User: What surface does this minibinder cover on its target, the Metanogen output domain-containing protein from a Bacillota bacterium?

Target: MASGLRRFLNSVKENMSCESYNKLIESLGYIDDKASLEKQAQYINDAISLLENTQAKKALINALQSCGTMCISNSIVETAKKLYQEAEDVNAFLQLMNEQQIGGGHLHLRNGRIIVEYHTCYCEIPKQVEKMSPVYCYCSAGWCERLFSSVFNKPVTVNKIDTILNGNDRCVFEVVYENEAME

Starting binder: MTAEELFEEALEAVKSMDFKKFRKLKKKAFEEHPDDEEAMERFDELEFIFAELAEENGKQKEFNATMQFH

This is the structural model for those sequences.
Amino acid sequence: MASGLRRFLNSVKENMSCESYNKLIESLGYIDDKASLEKQAQYINDAISLLENTQAKKALINALQSCGTMCISNSIVETAKKLYQEAEDVNAFLQLMNEQQIGGGHLHLRNGRIIVEYHTCYCEIPKQVEKMSPVYCYCSAGWCERLFSSVFNKPVTVNKIDTILNGNDRCVFEVVYENEAME
Amino acid sequence: MTAEELFEEALEAVKSMDFKKFRKLKKKAFEEHPDDEEAMERFDELEFIFAELAEENGKQKEFNATMQFH
Repeated sequence: MASGLRRFLNSVKENMSCESYNKLIESLGYIDDKASLEKQAQYINDAISLLENTQAKKALINALQSCGTMCISNSIVETAKKLYQEAEDVNAFLQLMNEQQIGGGHLHLRNGRIIVEYHTCYCEIPKQVEKMSPVYCYCSAGWCERLFSSVFNKPVTVNKIDTILNGNDRCVFEVVYENEAME
Repeated sequence: MTAEELFEEALEAVKSMDFKKFRKLKKKAFEEHPDDEEAMERFDELEFIFAELAEENGKQKEFNATMQFH
């Protein structure tokens, strides 16, 4: 895999048009692979600002979420799977996850959906700039998607409800893991 | 650094129970050697060993908190 910036740019290249990628490079220029984390974060933030005000915004969101699926470690996914096997039900699973410090510590069920709450920003990239775009938080949605789809061994949908970057006191994601016909 | 040299430093991080150093070295290996599938597998395998070691030493929560964000 690659650095945060390389991972982001590769995902843009894979999930967006060549025109969008080329526009990004032409507008923002080239940055050294050894750039500081601060410079990488500023570049990512500038790229989001450039692309989010275009017809490519939906594709940008998909690219960020795809990038986010690569941010979770395999050992953590396997630990989560073990906790799921040990739990009597999903609520017990979420409590085990909270105890083991996986997923932000505030996982709970609400209306048959998993609520993920981050009371602080755990990602290093947003910390490197004064004001990171809230659109970046779709990377965290990708992290949640990989985790829970792997645990349940089926696709899930992750909805971004609110974020610290939008001024909320916490980030909130909602994971839909049931087809409404099951109990 | 070569993938092998990064791996050797990662082994030292495991021996010293340094979760942050391990994560940094793994990230560096992925950045500098993205096409070296064998190296990526070795880091993954070592991380599973590190997870087990952390559990045996009562440090699984710290390991989880450090390693879950890549």

Advisor: The binder's third helix lies against target S73, N74, S75 and E78. Its fourth helix and tail cover target I76, Q100 to G103, C71, Y122 and W143, while its second helix meets the target's N-terminus. All structures and binding changes here are computed predictions, not measurements.

User: Each mutant is compared with the parent sequence, the best design so far. F30→W, A65→I and H70→Q: keep or toss?

Advisor: Keep; predicted binding improves, making this the parent sequence. I65 rests against target Q101, which alanine only grazes. Q70 retains the backbone hydrogen bond to target C71 and also reaches M1, which W30 no longer steadily touches. No single replacement can take the credit.

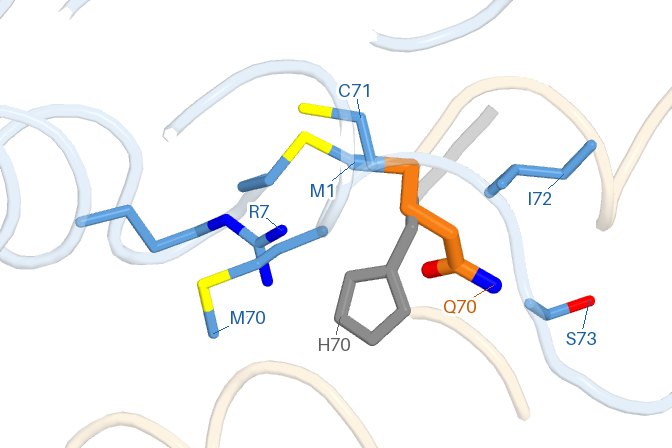
H70→Q near target M1 and C71, with the old side chain gray, the new one orange and target residues blue. In every panel, a dashed line is a polar contact in that particular model; the text counts only contacts that most of the models share.

User: Is the mutant with E47→K, Q60→R and I65→E a downgrade?

Advisor: Yes, a large predicted downgrade, with no reliable bound arrangement. Binder E47 normally hydrogen-bonds to target S73 and S75, and lysine cannot accept such bonds. That is one possible cause, but the other replacements may contribute.

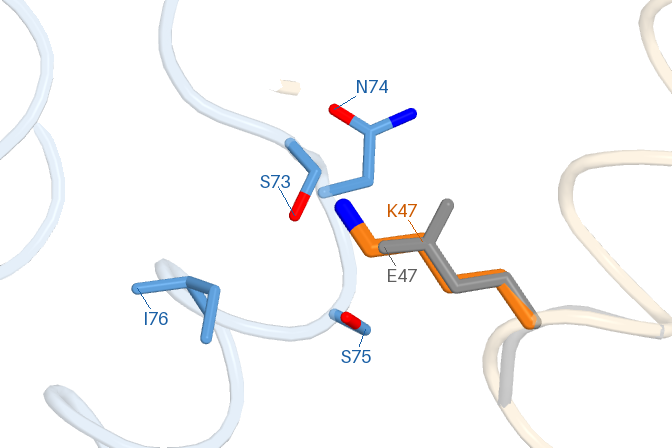
E47→K laid onto the parent's pose, near target S73 and S75.

User: Say we introduce R23→Q, F48→E and I65→A. Gain, loss or no real change?

Advisor: A predicted loss. The binder's F48 ring spans target N74, S75 and E78, whereas glutamate reaches only S75 and may be repelled by E78. Alanine at 65 also gives up most of the contact with target Q101.

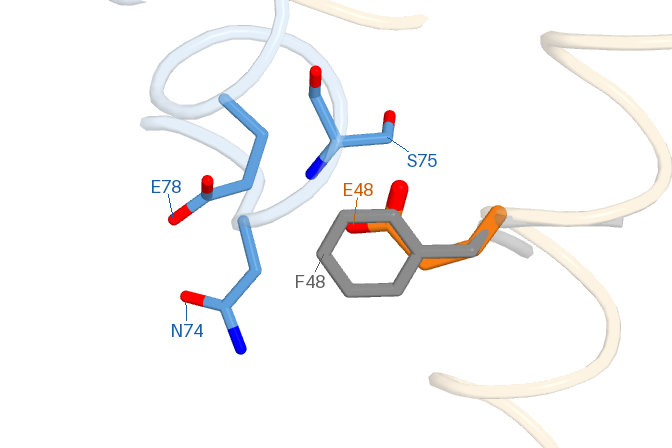
F48→E near target N74, S75 and E78.

User: Would A51→L and F69→H strengthen the grip?

Advisor: Yes, the modelled grip strengthens, and both are carried forward. H69 keeps a ring against target Y118, Y122 and W143 while adding a hydrogen bond to W143. L51 just brushes target S75 and T79, and binder F63 now settles against S75.

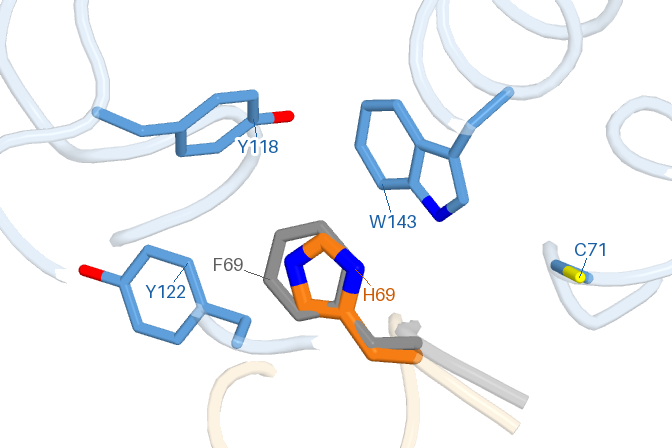
F69→H near target Y118, Y122 and W143.

User: Do Q60→M, K61→R and N64→A leave binding better or worse?

Advisor: Worse, by prediction. Binder N64 hydrogen-bonds to target Q100, including its backbone, and lies against I76 and I102. Alanine keeps only the I102 contact. R61 gains a backbone hydrogen bond to Q100, which apparently does not compensate.

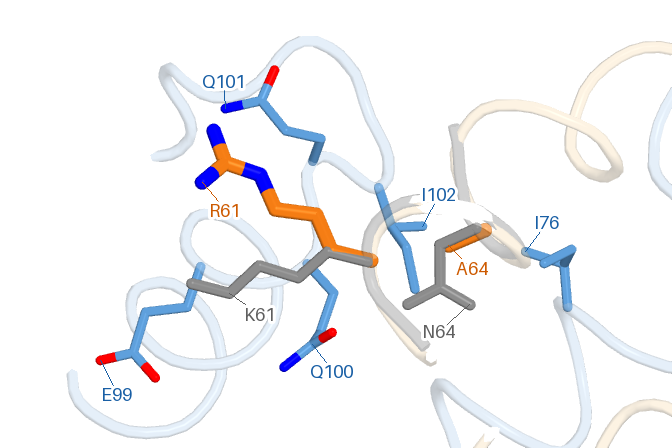
N64→A and K61→R near target I76, Q100, Q101 and I102.

User: Do R23→K, E31→V, M40→D and L53→V improve recognition?

Advisor: Yes, predicted recognition improves, and this mutant becomes the parent sequence. V31 leans on target K34, where glutamate only skims S3. D40 and binder D35 gain hydrogen bonds to the backbone of target M1. Positions 23 and 53 make no lasting contact, so the gain plausibly comes from this N-terminal edge.

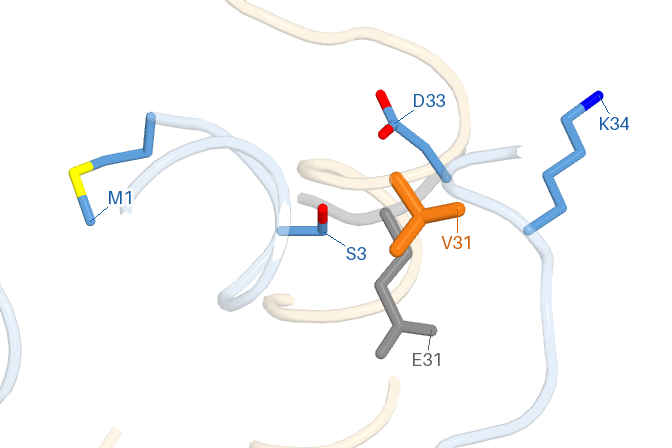
E31→V near target S3 and K34.

User: K26→P, H69→F and Q70→H: keep or toss?

Advisor: Toss; predicted binding worsens. F69 cannot form histidine's hydrogen bond to target W143. H70 loses glutamine's bond to the backbone of target M70 and its contact with I72, though it bonds to S73. Proline may also distort the binder's second helix.

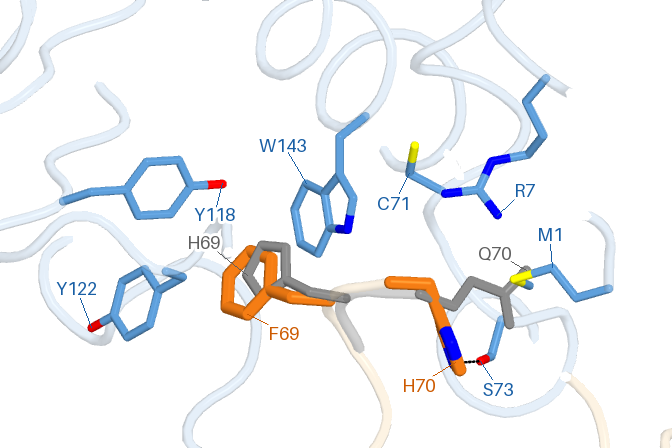
Q70→H and H69→F near target C71, S73, Y122 and W143.

User: Should F63→I, I65→L, Q68→F and Q70→F count as a downgrade?

Advisor: Yes, a severe one in the prediction, which finds no trustworthy placement. The parent's Q68 hydrogen-bonds to the backbone of target Q101 and G103, and its Q70 to that of M70. Phenylalanine side chains can do neither, although four replacements leave the cause uncertain.

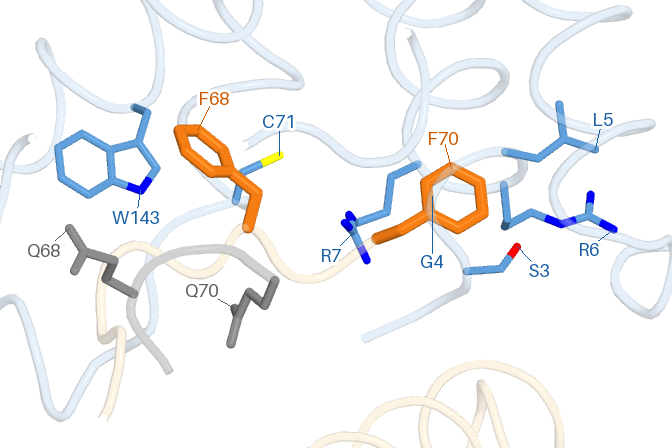
Q68→F and Q70→F laid onto the parent's pose, near target R7, C71 and W143.

User: With F48→M and K61→A, is there a gain, a loss or no real change?

Advisor: A computed loss. M48 still touches target S75 and E78 but misses N74, as glutamate does, suggesting that a broad ring covers this spot better. A61 contacts target Q101 but drops lysine's faint contacts with E99 and Q100.

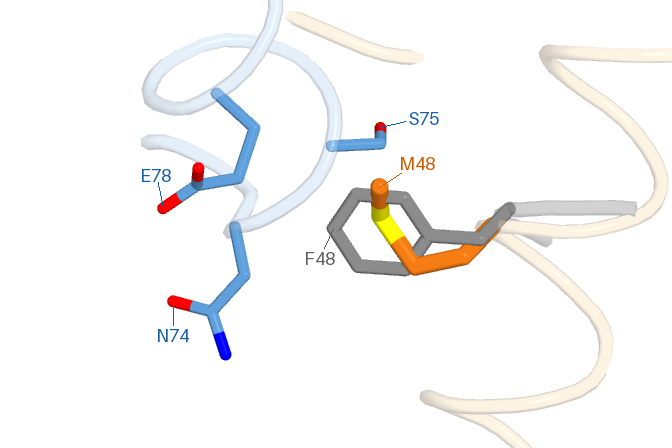
F48→M near target N74, S75 and E78.

User: Would D44→E and H69→F tighten the hold?

Advisor: No, predicted binding stays roughly level, and the parent sequence stands. E44 preserves the hydrogen bond to target N74. F69 trades the bond to target W143 for contact with Y118. Either ring seems acceptable, so histidine alone may not explain the earlier gain.

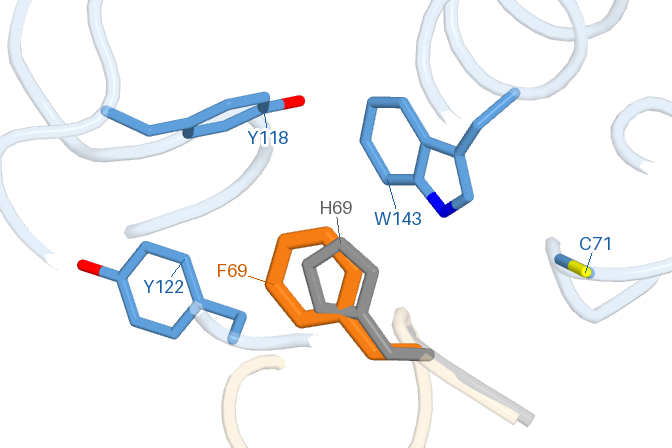
H69→F near target Y118, Y122 and W143.

User: Is binding better or worse with D44→Q, L51→I and Q70→P?

Advisor: Much worse, as modelled. Q44 still bonds to target N74, and I51 sits against S75. P70, however, loses the hydrogen bonds to target R7, M70 and C71. Proline has a constrained backbone and no amide hydrogen, making it the likeliest cause.

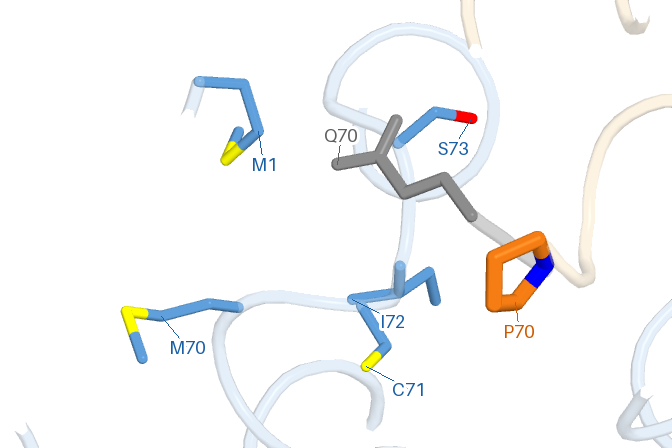
Q70→P near target M70, C71, I72 and S73.

User: Do M67→F and Q68→Y improve recognition?

Advisor: No, predicted recognition falls sharply. Y68 reaches target Y122 and hydrogen-bonds to Y118, but gives up glutamine's bonds to the Q101 and G103 backbone. Both positions lose contact with target I76. The new contacts seem a poor substitute.

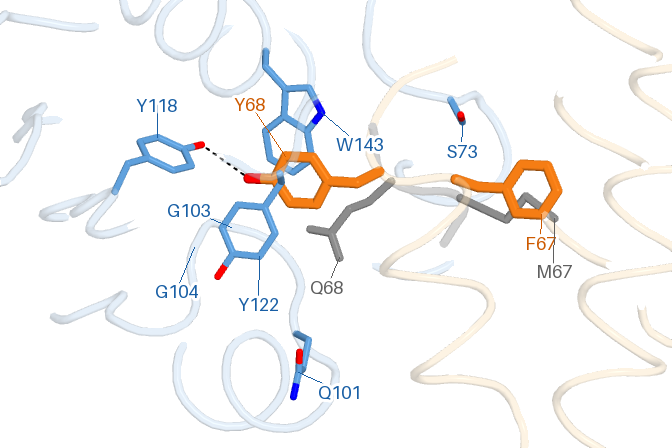
Q68→Y and M67→F near target Q101, G103, Y118 and Y122.

User: E47→H, Q68→W and H69→L: keep or toss?

Advisor: Toss; computed binding is far worse. W68 lies among the target's aromatic residues, again without the bonds to Q101 and G103. L69 leaves target Y122 and W143 for C71 and C123, while H47 bonds to S75 but no longer to S73.

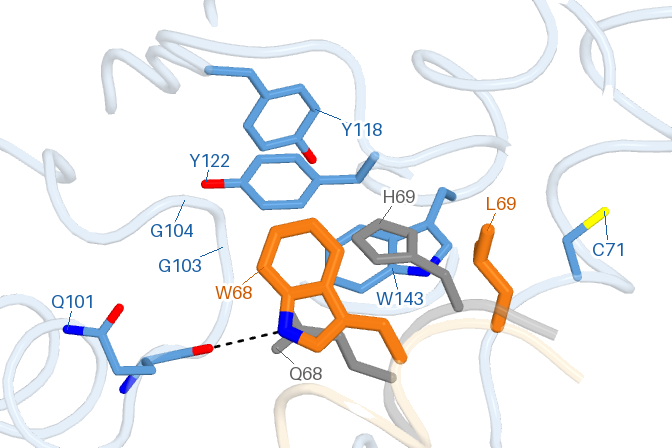
Q68→W and H69→L near target C71, G103, Y122 and W143.

User: Is the mutant with E47→L and H69→Q a downgrade?

Advisor: Yes, a large predicted downgrade. L47 touches target S75 but cannot hydrogen-bond to either serine. Q69 loses target W143 and only grazes Y122 and M1, suggesting that polarity cannot stand in for a ring.

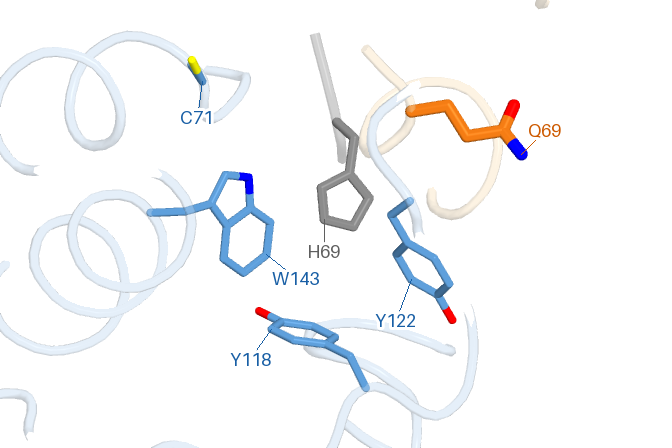
H69→Q near target Y122 and W143.

User: Say we make D40→T, L51→F and F63→L. Gain or loss?

Advisor: A heavy predicted loss. F51 takes up contact with target S75 and I76 while L63 loses it, so the ring may not be transferable between these positions. T40 also lacks aspartate's bond to target M1.

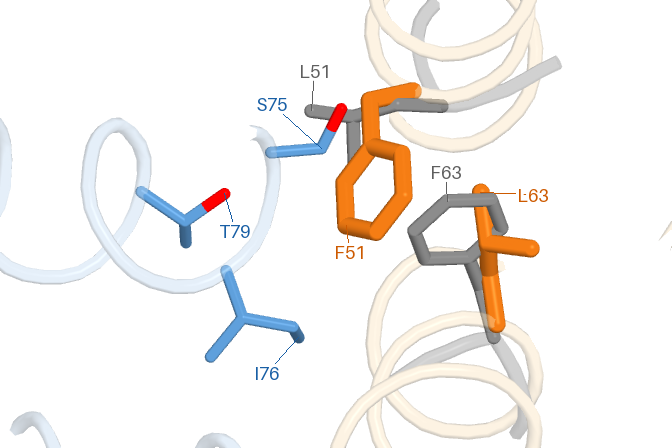
L51→F and F63→L near target S75, I76 and T79.

User: Would L51→M, F63→I and Q68→M strengthen the grip?

Advisor: No, the modelled grip weakens greatly. M51 touches target S75, but I63, like leucine, has no stable contact. M68 fits against target I102, G103, Y122 and W143 without any of glutamine's hydrogen bonds, so greasy contact alone appears insufficient.

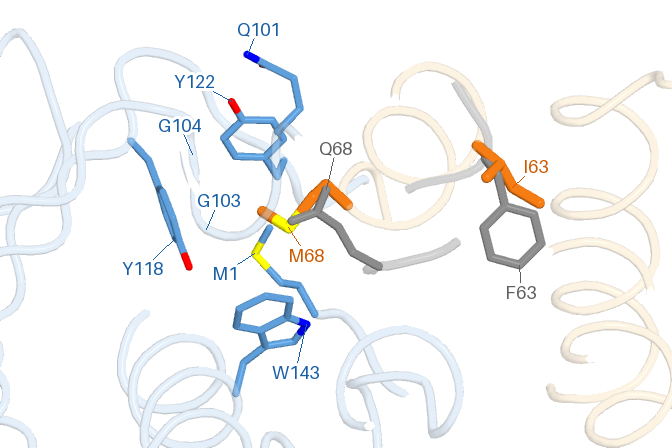
Q68→M and F63→I near target Q101, G103, Y122 and W143.

User: Which design comes out best?

Advisor: The parent sequence carrying R23→K, F30→W, E31→V, M40→D, A51→L, L53→V, A65→I, F69→H and H70→Q. It is predicted to bind far better than the start, with a confidently modelled interface.

Final binder: MTAEELFEEALEAVKSMDFKKFKKLKKKAWVEHPDDEEADERFDELEFIFLEVAEENGKQKEFNITMQHQ

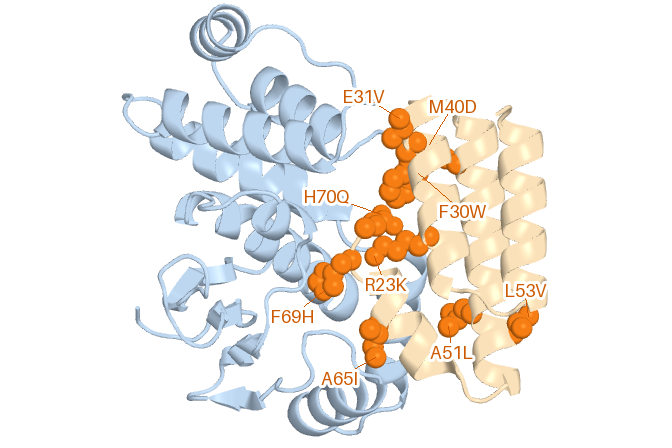
The final complex, with the target pale blue, the binder pale orange and side chains differing from the start as orange spheres.

User: What does this target want from a binder?

Advisor: The predictions favor amides that reach the target's backbone: binder N64 at Q100, Q68 at Q101 and G103, and Q70 at M70. They favor glutamate at 47 for target S73 and S75, and either acidic residue at 44 for N74.

Rings are preferred at binder 48 and 63, over the target helix around S75, and at 69, where histidine or phenylalanine meets target Y122 and W143. Binder I65, V31 and D40 accompany predicted gains at the edges.

The predictions argue against aromatic or greasy replacements at 68, proline at 70, and removing those rings or the acid at 47. Since every mutant combines replacements, each preference remains an inference.